Mutating a nanobody against a DUF3006 domain-containing protein

Target, from Oscillospiraceae: MEYYAIDRIEGNYAVCEKDGETMVNISRALLPEGAGEGGVLRRLADGSFALDREEEERRRKEALELTDGLFDE

Starting nanobody (VHH): QVQLQESGGGLEQAGDSLRLSCAASGLTFSFYPVGWFRQAPGKEREFVAYIFWVGDRTYYTNSVKGRFTISRDNAKNTVYLQMNSLKPEDTAVYYCARGGVYSTSIEEEAFAYWGQGTQVTVSS

Folding the sequences together gives this model.
């Protein structure tokens, strides 16, 4: 599954991190309503993108688990 | 365009306190780790403190633990570094940096956006 996390919006493009590896630009015309910074997209068959709120939640949970006990309190 | 601006640097005496601010324009800090780094003359830039984008989790290099506190005010789009019990070895240019979306790395290479730096000088 290919995921694109929106790092920032610059003019007519969302600058996204693809699969945690590369930065790519996605035209704002291809973005779903409500897409903005922190949004996680998956690609649809017609070439447009949908927000995947379950993947956003999964990433938040994973980050908490990976960093549990590593930070100073 | 994302830009980071540090402020609050200055000349202090050993034992004094100083608070640095890092303000962002263009984007928020809400989904991004933020770190403070410092570079003393003739030395490599080093990690100082890190604040995580989920929860109030922070991480510090050993030489500043218990003396420095990083905090975040998302409503003001600003991150702070409170520096207490300053020592002459804290003298450096302090840089604020923002990492990538959802990043959990504290490595310098994982931080894409950097401020211009603010000078902190501590005399004995």
């Amino acid at each position: 599954m290919e995921y694109y996390a929106i790092d920032r919006i610059e003019g007519n493009y969302a600058v996204c991190e693809k699969d945690g590896e590369t930065m790519v630009n996605i035209s704002r015309a291809l973005l779903p309503e409500g897409a903005g910074e922190g949004g996680v997209l998956r690609r649809l068959a017609d070439g447009s993108f949908a927000l995947d709120r379950e993947e956003e939640e999964r990433r938040r949970k994973e980050a908490l688990e990976l960093t549990d006990g590593l930070f100073d309190e | 365009q994302v830009q980071l601006q540090e402020s609050g640097g200055g000349l202090e005496q050993a034992g004094d306190s100083l608070r640095l601010s890092c303000a962002a324009s263009g984007l928020t800090f809400s989904f991004y780790p933020v770190g403070w780094f410092r570079q003393a003359p003739g030395k490599e830039r080093e990690f100082v403190a890190y604040i995580f984008w989920v929860g109030d989790r922070t991480y510090y290099t050993n030489s500043v633990k218990g003396r420095f506190t990083i905090s975040r005010d998302n409503a003001k789009n600003t991150v702070y570094l409170q520096m207490n019990s300053l020592k002459p070895e804290d003298t450096a240019v302090y840089y604020c940096a923002r990492g990538g979306v959802y990043s959990t790395s504290i490595e310098e290479e994982a931080f894409a956006y950097w401020g211009q730096g603010t000078q902190v000088t501590v005399s004995s």

The site has two parts. One is a set of strands bearing target residues A5, I6, D7, R8, G38 and V40, with E37 in an adjoining loop; the binder's CDR1 and CDR3 sit here. The other is a helical stretch from target R59 to F71, along with loop residues D68 and D72, met mainly by CDR2. All structures and binding outcomes here are model predictions, not measurements. Numbering runs sequentially along each chain, without an antibody scheme. Each mutant is made from, and compared with, the working design: the best so far, initially the starting nanobody.

1. R57Y + Y102E is less likely to bind, by the model, and is set aside. In CDR2, R57 forms a salt bridge with target D68, hydrogen-bonds to T67 and the L64 backbone, and lies against L64 and F71. In CDR3, Y102 rests on target A5, G38, V40 and R59 and hydrogen-bonds to the G38 backbone. The mutant has no reliable placement on the target. Losing the salt bridge or trading the ring for a carboxylate could each be responsible.

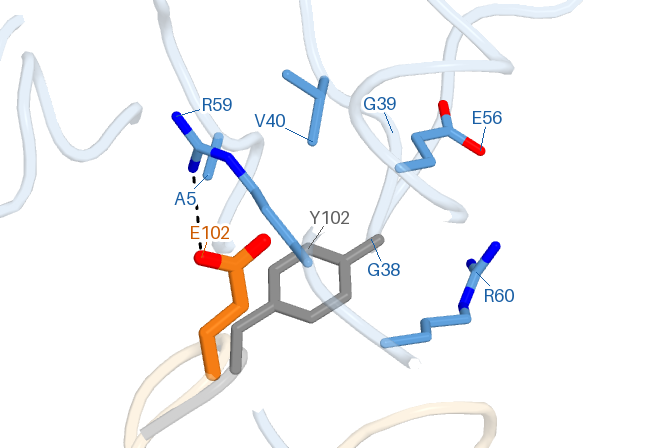
Y102E near target A5, G38, V40 and R59, with the old side chain gray, the new one orange and target residues blue. Here and below, any dashes link polar atoms that lie close in one sampled model; only those that persist from model to model count as bonds in the text.

2. V101L lowers the predicted likelihood of binding and is dropped. V101, in CDR3, sits against target A5, I6 and D7, with its backbone hydrogen-bonded to D7. With leucine, the model cannot dock the binder confidently. Both residues are hydrophobic, so shape is the probable issue: leucine reaches farther and branches later than valine.

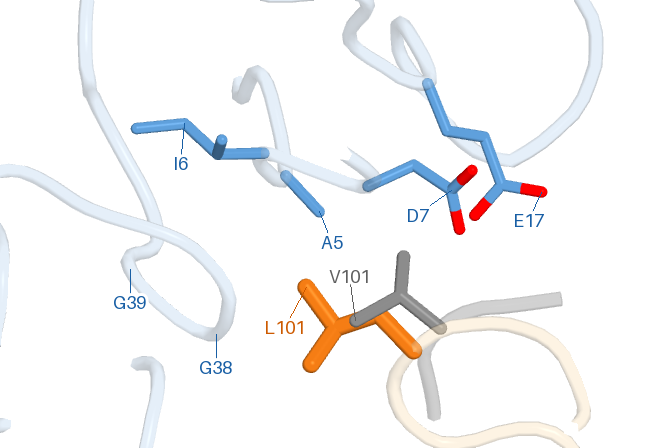
V101L with target A5, I6, D7 and E17.

3. Y59R + V101K is far less likely to bind, by the model, and is not kept. The binder's Y59, in CDR2, starts against target F71, and no dependable pose remains after the mutations. A long, charged lysine plausibly fits the valine's place poorly, as leucine appears to, but this pair does not separate the two effects.

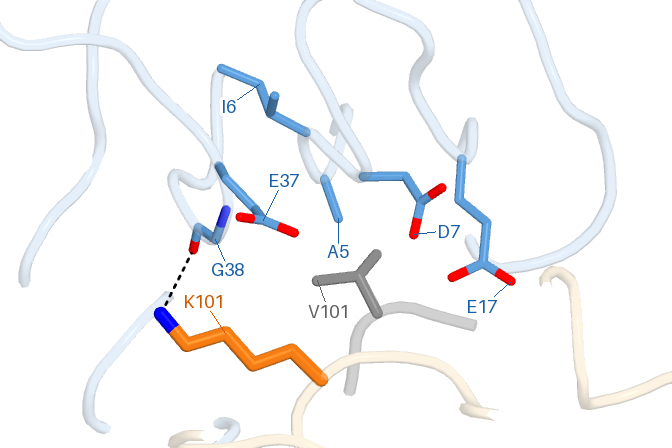
V101K with target A5, I6, D7 and E17.

4. F31N + W53L makes binding less likely in the model, so the working design stays. F31, in CDR1, covers target E37 and G38, while W53, in CDR2, lies on helix residues R60 and A63. The mutant's position is uncertain. Broad rings can cover glycine, alanine and the stems of charged side chains, and the smaller replacements may leave either patch bare.

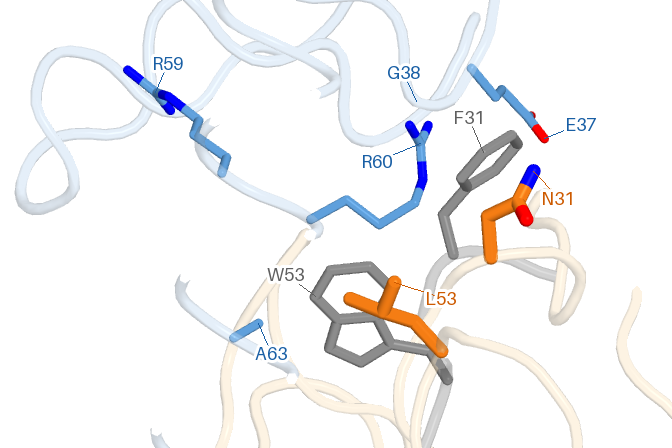
W53L and F31N with target E37, G38, R60 and A63.

5. V54I leaves the predicted likelihood of binding about the same and is not adopted. V54, in CDR2, touches target L64, and isoleucine reaches R60 as well. Meanwhile, binder T58 loses a hydrogen bond to the target D72 backbone. There seems to be room for an extra carbon, but no net benefit.

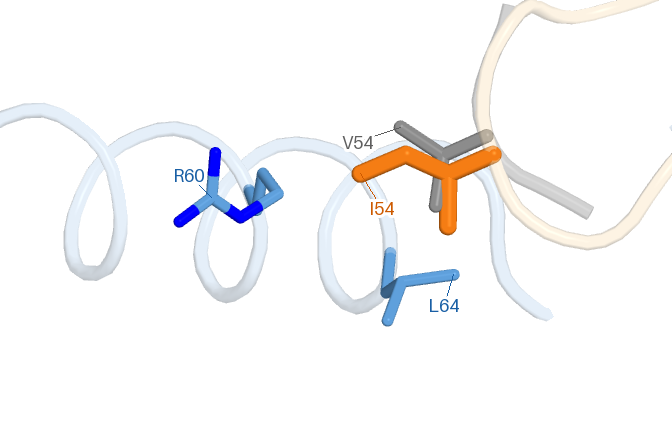
V54I beside target R60 and L64.

6. For F31N + Y50E, the model finds binding less likely, and neither mutation is kept. F31 lies on target E37 and G38, and Y50, in CDR2, on F71; the mutant has no trustworthy pose. F31N is shared with mutant 4, which makes it a suspect without isolating it. Glutamate at 50 may also be unwelcome beside a hydrophobic ring in a region flanked by aspartates.

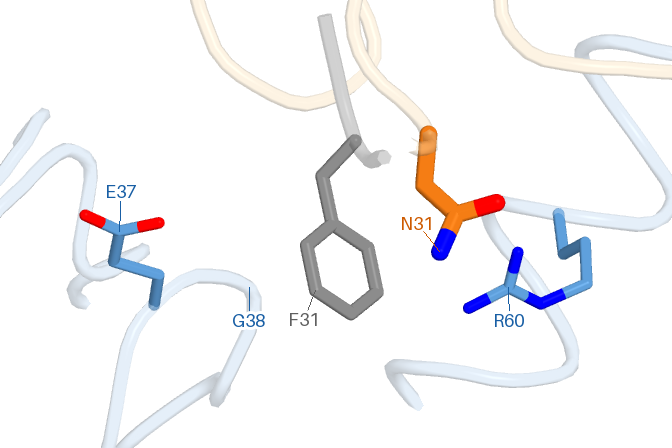
F31N with target E37, G38 and R60.

7. L27I + F52Y is about as likely to bind as the working design, by the model, and is left behind. In CDR1, isoleucine keeps the contact of L27 with target E37. In CDR2, F52 touches target A63, T67 and F71, whereas tyrosine keeps only T67, and binder R57 now leans on target D68. The wider reach of F52 appears dispensable in this setting.

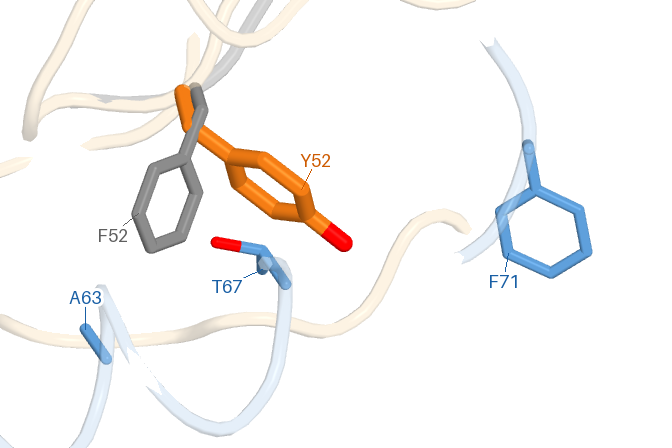
F52Y with target A63, T67 and F71.

8. T58V makes no real difference to predicted binding and is not taken forward. T58, in CDR2, hydrogen-bonds to the target D72 backbone through both its main chain and its side chain. Valine has a similar shape but no hydroxyl, and keeps only the main-chain bond. The hydroxyl therefore seems to add little.

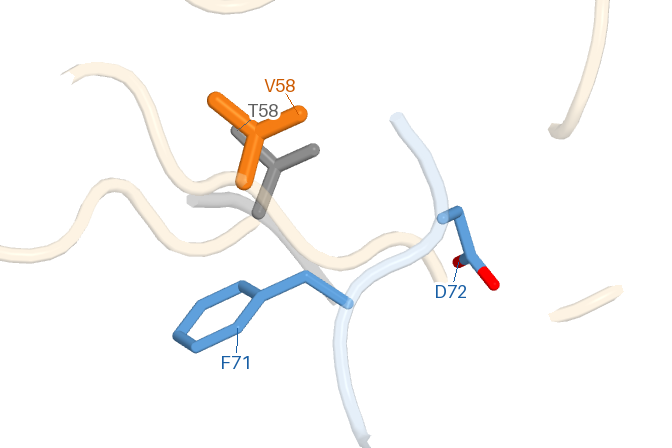
T58V next to target F71 and D72.

9. L27N is more likely to bind, by the model, and becomes the working design. Leucine rests against target E37, while asparagine only grazes it, so the contacts do not explain the gain. A small polar residue may suit this charged edge or the shape of CDR1 better, though that is conjecture.

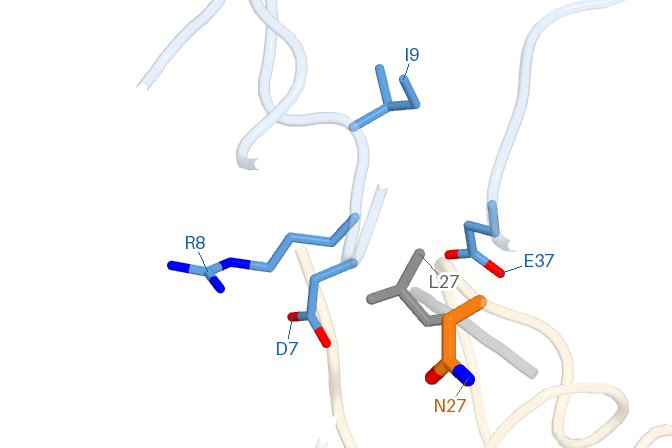
L27N with target D7, R8, I9 and E37.

10. With T28S, the modelled likelihood of binding is essentially unchanged, and threonine stays. T28, in CDR1, touches target E37 and hydrogen-bonds to it through the binder backbone. Serine gives up the packing but keeps the bond, suggesting that the methyl group matters little.

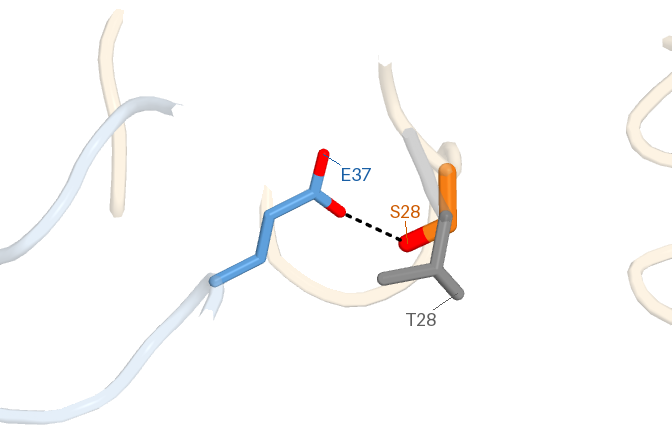
T28S beside target E37.

11. V54I, now on the L27N background, is again about as likely to bind in the model and is not kept. Valine here already touches both target R60 and L64, and isoleucine meets the same residues. Either branched hydrophobic side chain seems adequate.

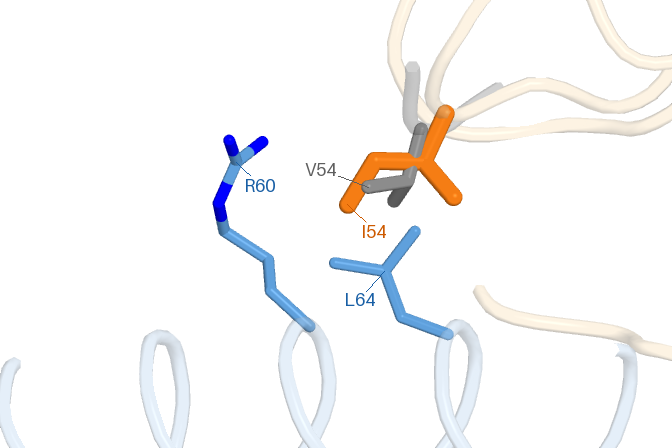
V54I with target R60 and L64.

12. Y32H + Y59R raises the predicted likelihood of binding, and both mutations join the working design. Y32, in CDR1, lies against target D7 and hydrogen-bonds to its backbone; histidine keeps that bond and adds one to the D7 side chain. Binder Y59 by now only brushes target L70 and D72, while arginine hydrogen-bonds to the L70 backbone. Binder T28 also gains a side-chain bond to target E37, and the backbone of binder Q1 bonds to target E10. Better polar pairing is a plausible cause, but neither mutation can be credited alone. The tolerance of Y59R here points toward V101K as the trouble in mutant 3, although the backgrounds differ.

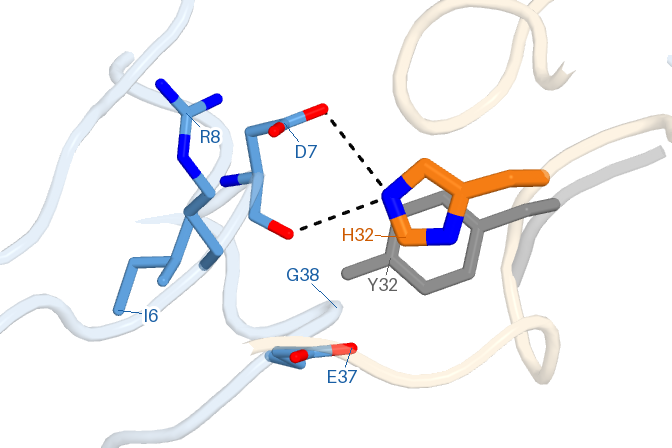
Y32H with target I6, D7, R8 and E37.

13. Y50S + Y102H is more likely to bind, by the model, and is carried forward. Serine at 50 gives up the contact with target F71 and makes no lasting new one. H102 loses target A5 and V40, but stays against G38 and R59, keeps the G38 backbone bond and adds a hydrogen bond to target R59. CDR2 contacts shift too: binder F52 and R57 leave target F71, F52 also leaves A63, V54 gains A63, and R57 packs against T67. The benefit could come from the histidine, the rearrangement or both. Since Y50 can be replaced here, loss of its ring alone probably does not account for mutant 6.

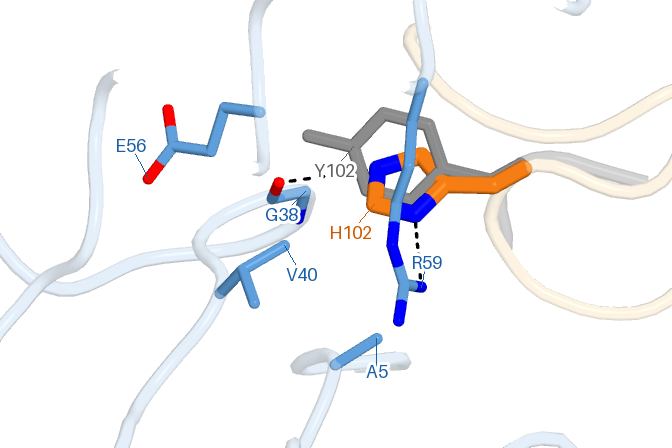
Y102H with target A5, G38, V40 and R59.

14. R98K is less likely to bind, according to the model, and arginine is retained. R98, in CDR3, forms a salt bridge with target D7, despite the nearby positive charge of target R8. Lysine holds no consistent contact, and binder H32 loses its bond to the D7 backbone. CDR2 reverses the contact shifts of mutant 13. Charge alone appears insufficient; the reach and forked hydrogen-bonding tip of arginine probably matter.

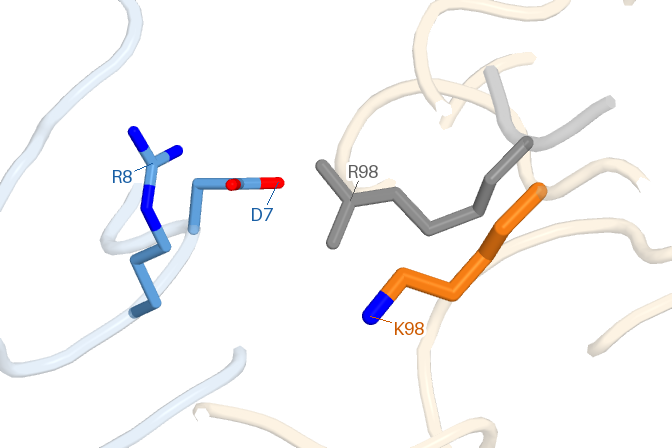
R98K with target D7 and R8.

15. F52H + V101P makes predicted binding far less likely and is discarded. Binder F52 touches only target T67, whereas histidine also meets A63 and F71. Proline at 101 keeps target A5 and D7 but exchanges I6 for E17. Binder R57 gains target F71, and binder Y60 gains D72, so added contacts are no guarantee of a better design. Proline may distort CDR3, consistent with the poor showing of every mutant lacking V101, but F52H could contribute.

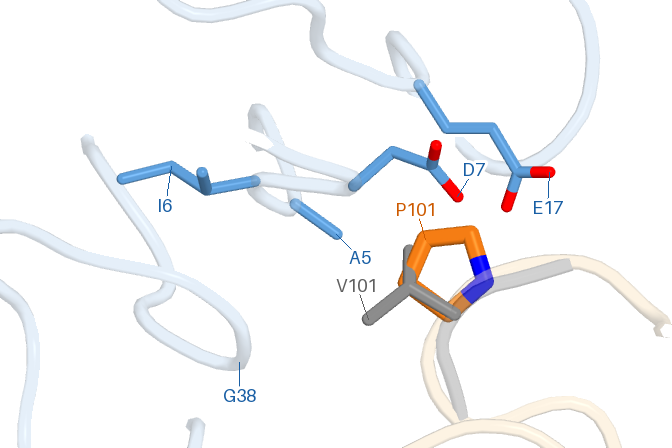
V101P with target A5, I6, D7 and E17.

16. R59T is about as likely to bind, by the model, and the working design stands. The binder's R59 now lies on target F71 and hydrogen-bonds to its backbone; threonine scarcely reaches it. Binder R57 regains its salt bridge with target D68, which may compensate. Arginine at 59 thus looks optional, hinting that Y32H matters more in mutant 12.

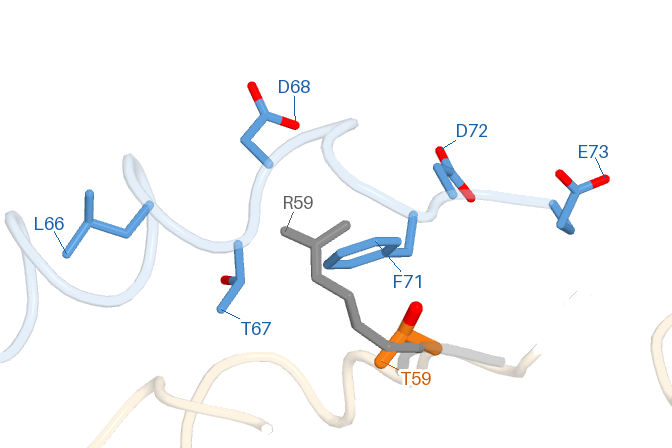
R59T with target T67, D68, F71 and D72.

The best design carries L27N + Y32H + Y50S + Y59R + Y102H. By the model, it is far more likely to bind than the starting nanobody, and its interface is predicted with confidence.

Final sequence: QVQLQESGGGLEQAGDSLRLSCAASGNTFSFHPVGWFRQAPGKEREFVASIFWVGDRTRYTNSVKGRFTISRDNAKNTVYLQMNSLKPEDTAVYYCARGGVHSTSIEEEAFAYWGQGTQVTVSS

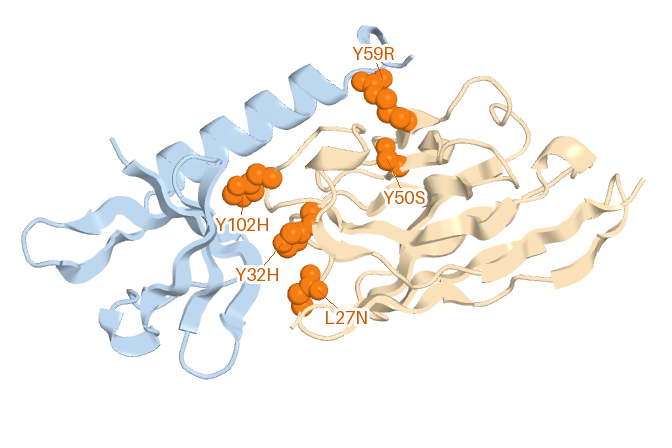
The final complex, with the target pale blue, the binder pale orange and the side chains that differ from the start as orange spheres.

The predictions favor a binder built around target D7: arginine at binder position 98 for the salt bridge, histidine at 32 for hydrogen bonds, and a compact valine at 101 against target A5, I6 and D7. They also favor asparagine over leucine at 27, and histidine at 102, facing target G38 and R59, together with serine at 50. Evidence for both histidines comes only from paired mutations.

Along the target helix, the favored design keeps binder F52 on T67, W53 on R60 and A63, a branched hydrophobic residue at 54 on L64, and R57 bonded to the helix backbone. Binder F31 covers target E37 and G38. Binder positions 28, 54, 58 and 59 tolerate the alternatives tried. The clearest things to avoid are lysine at 98 and leucine at 101. With less certainty, since they appear only in pairs, the predictions also disfavor lysine or proline at 101, glutamate at 50 or 102, histidine at 52, tyrosine at 57, and removing the rings at 31 and 53.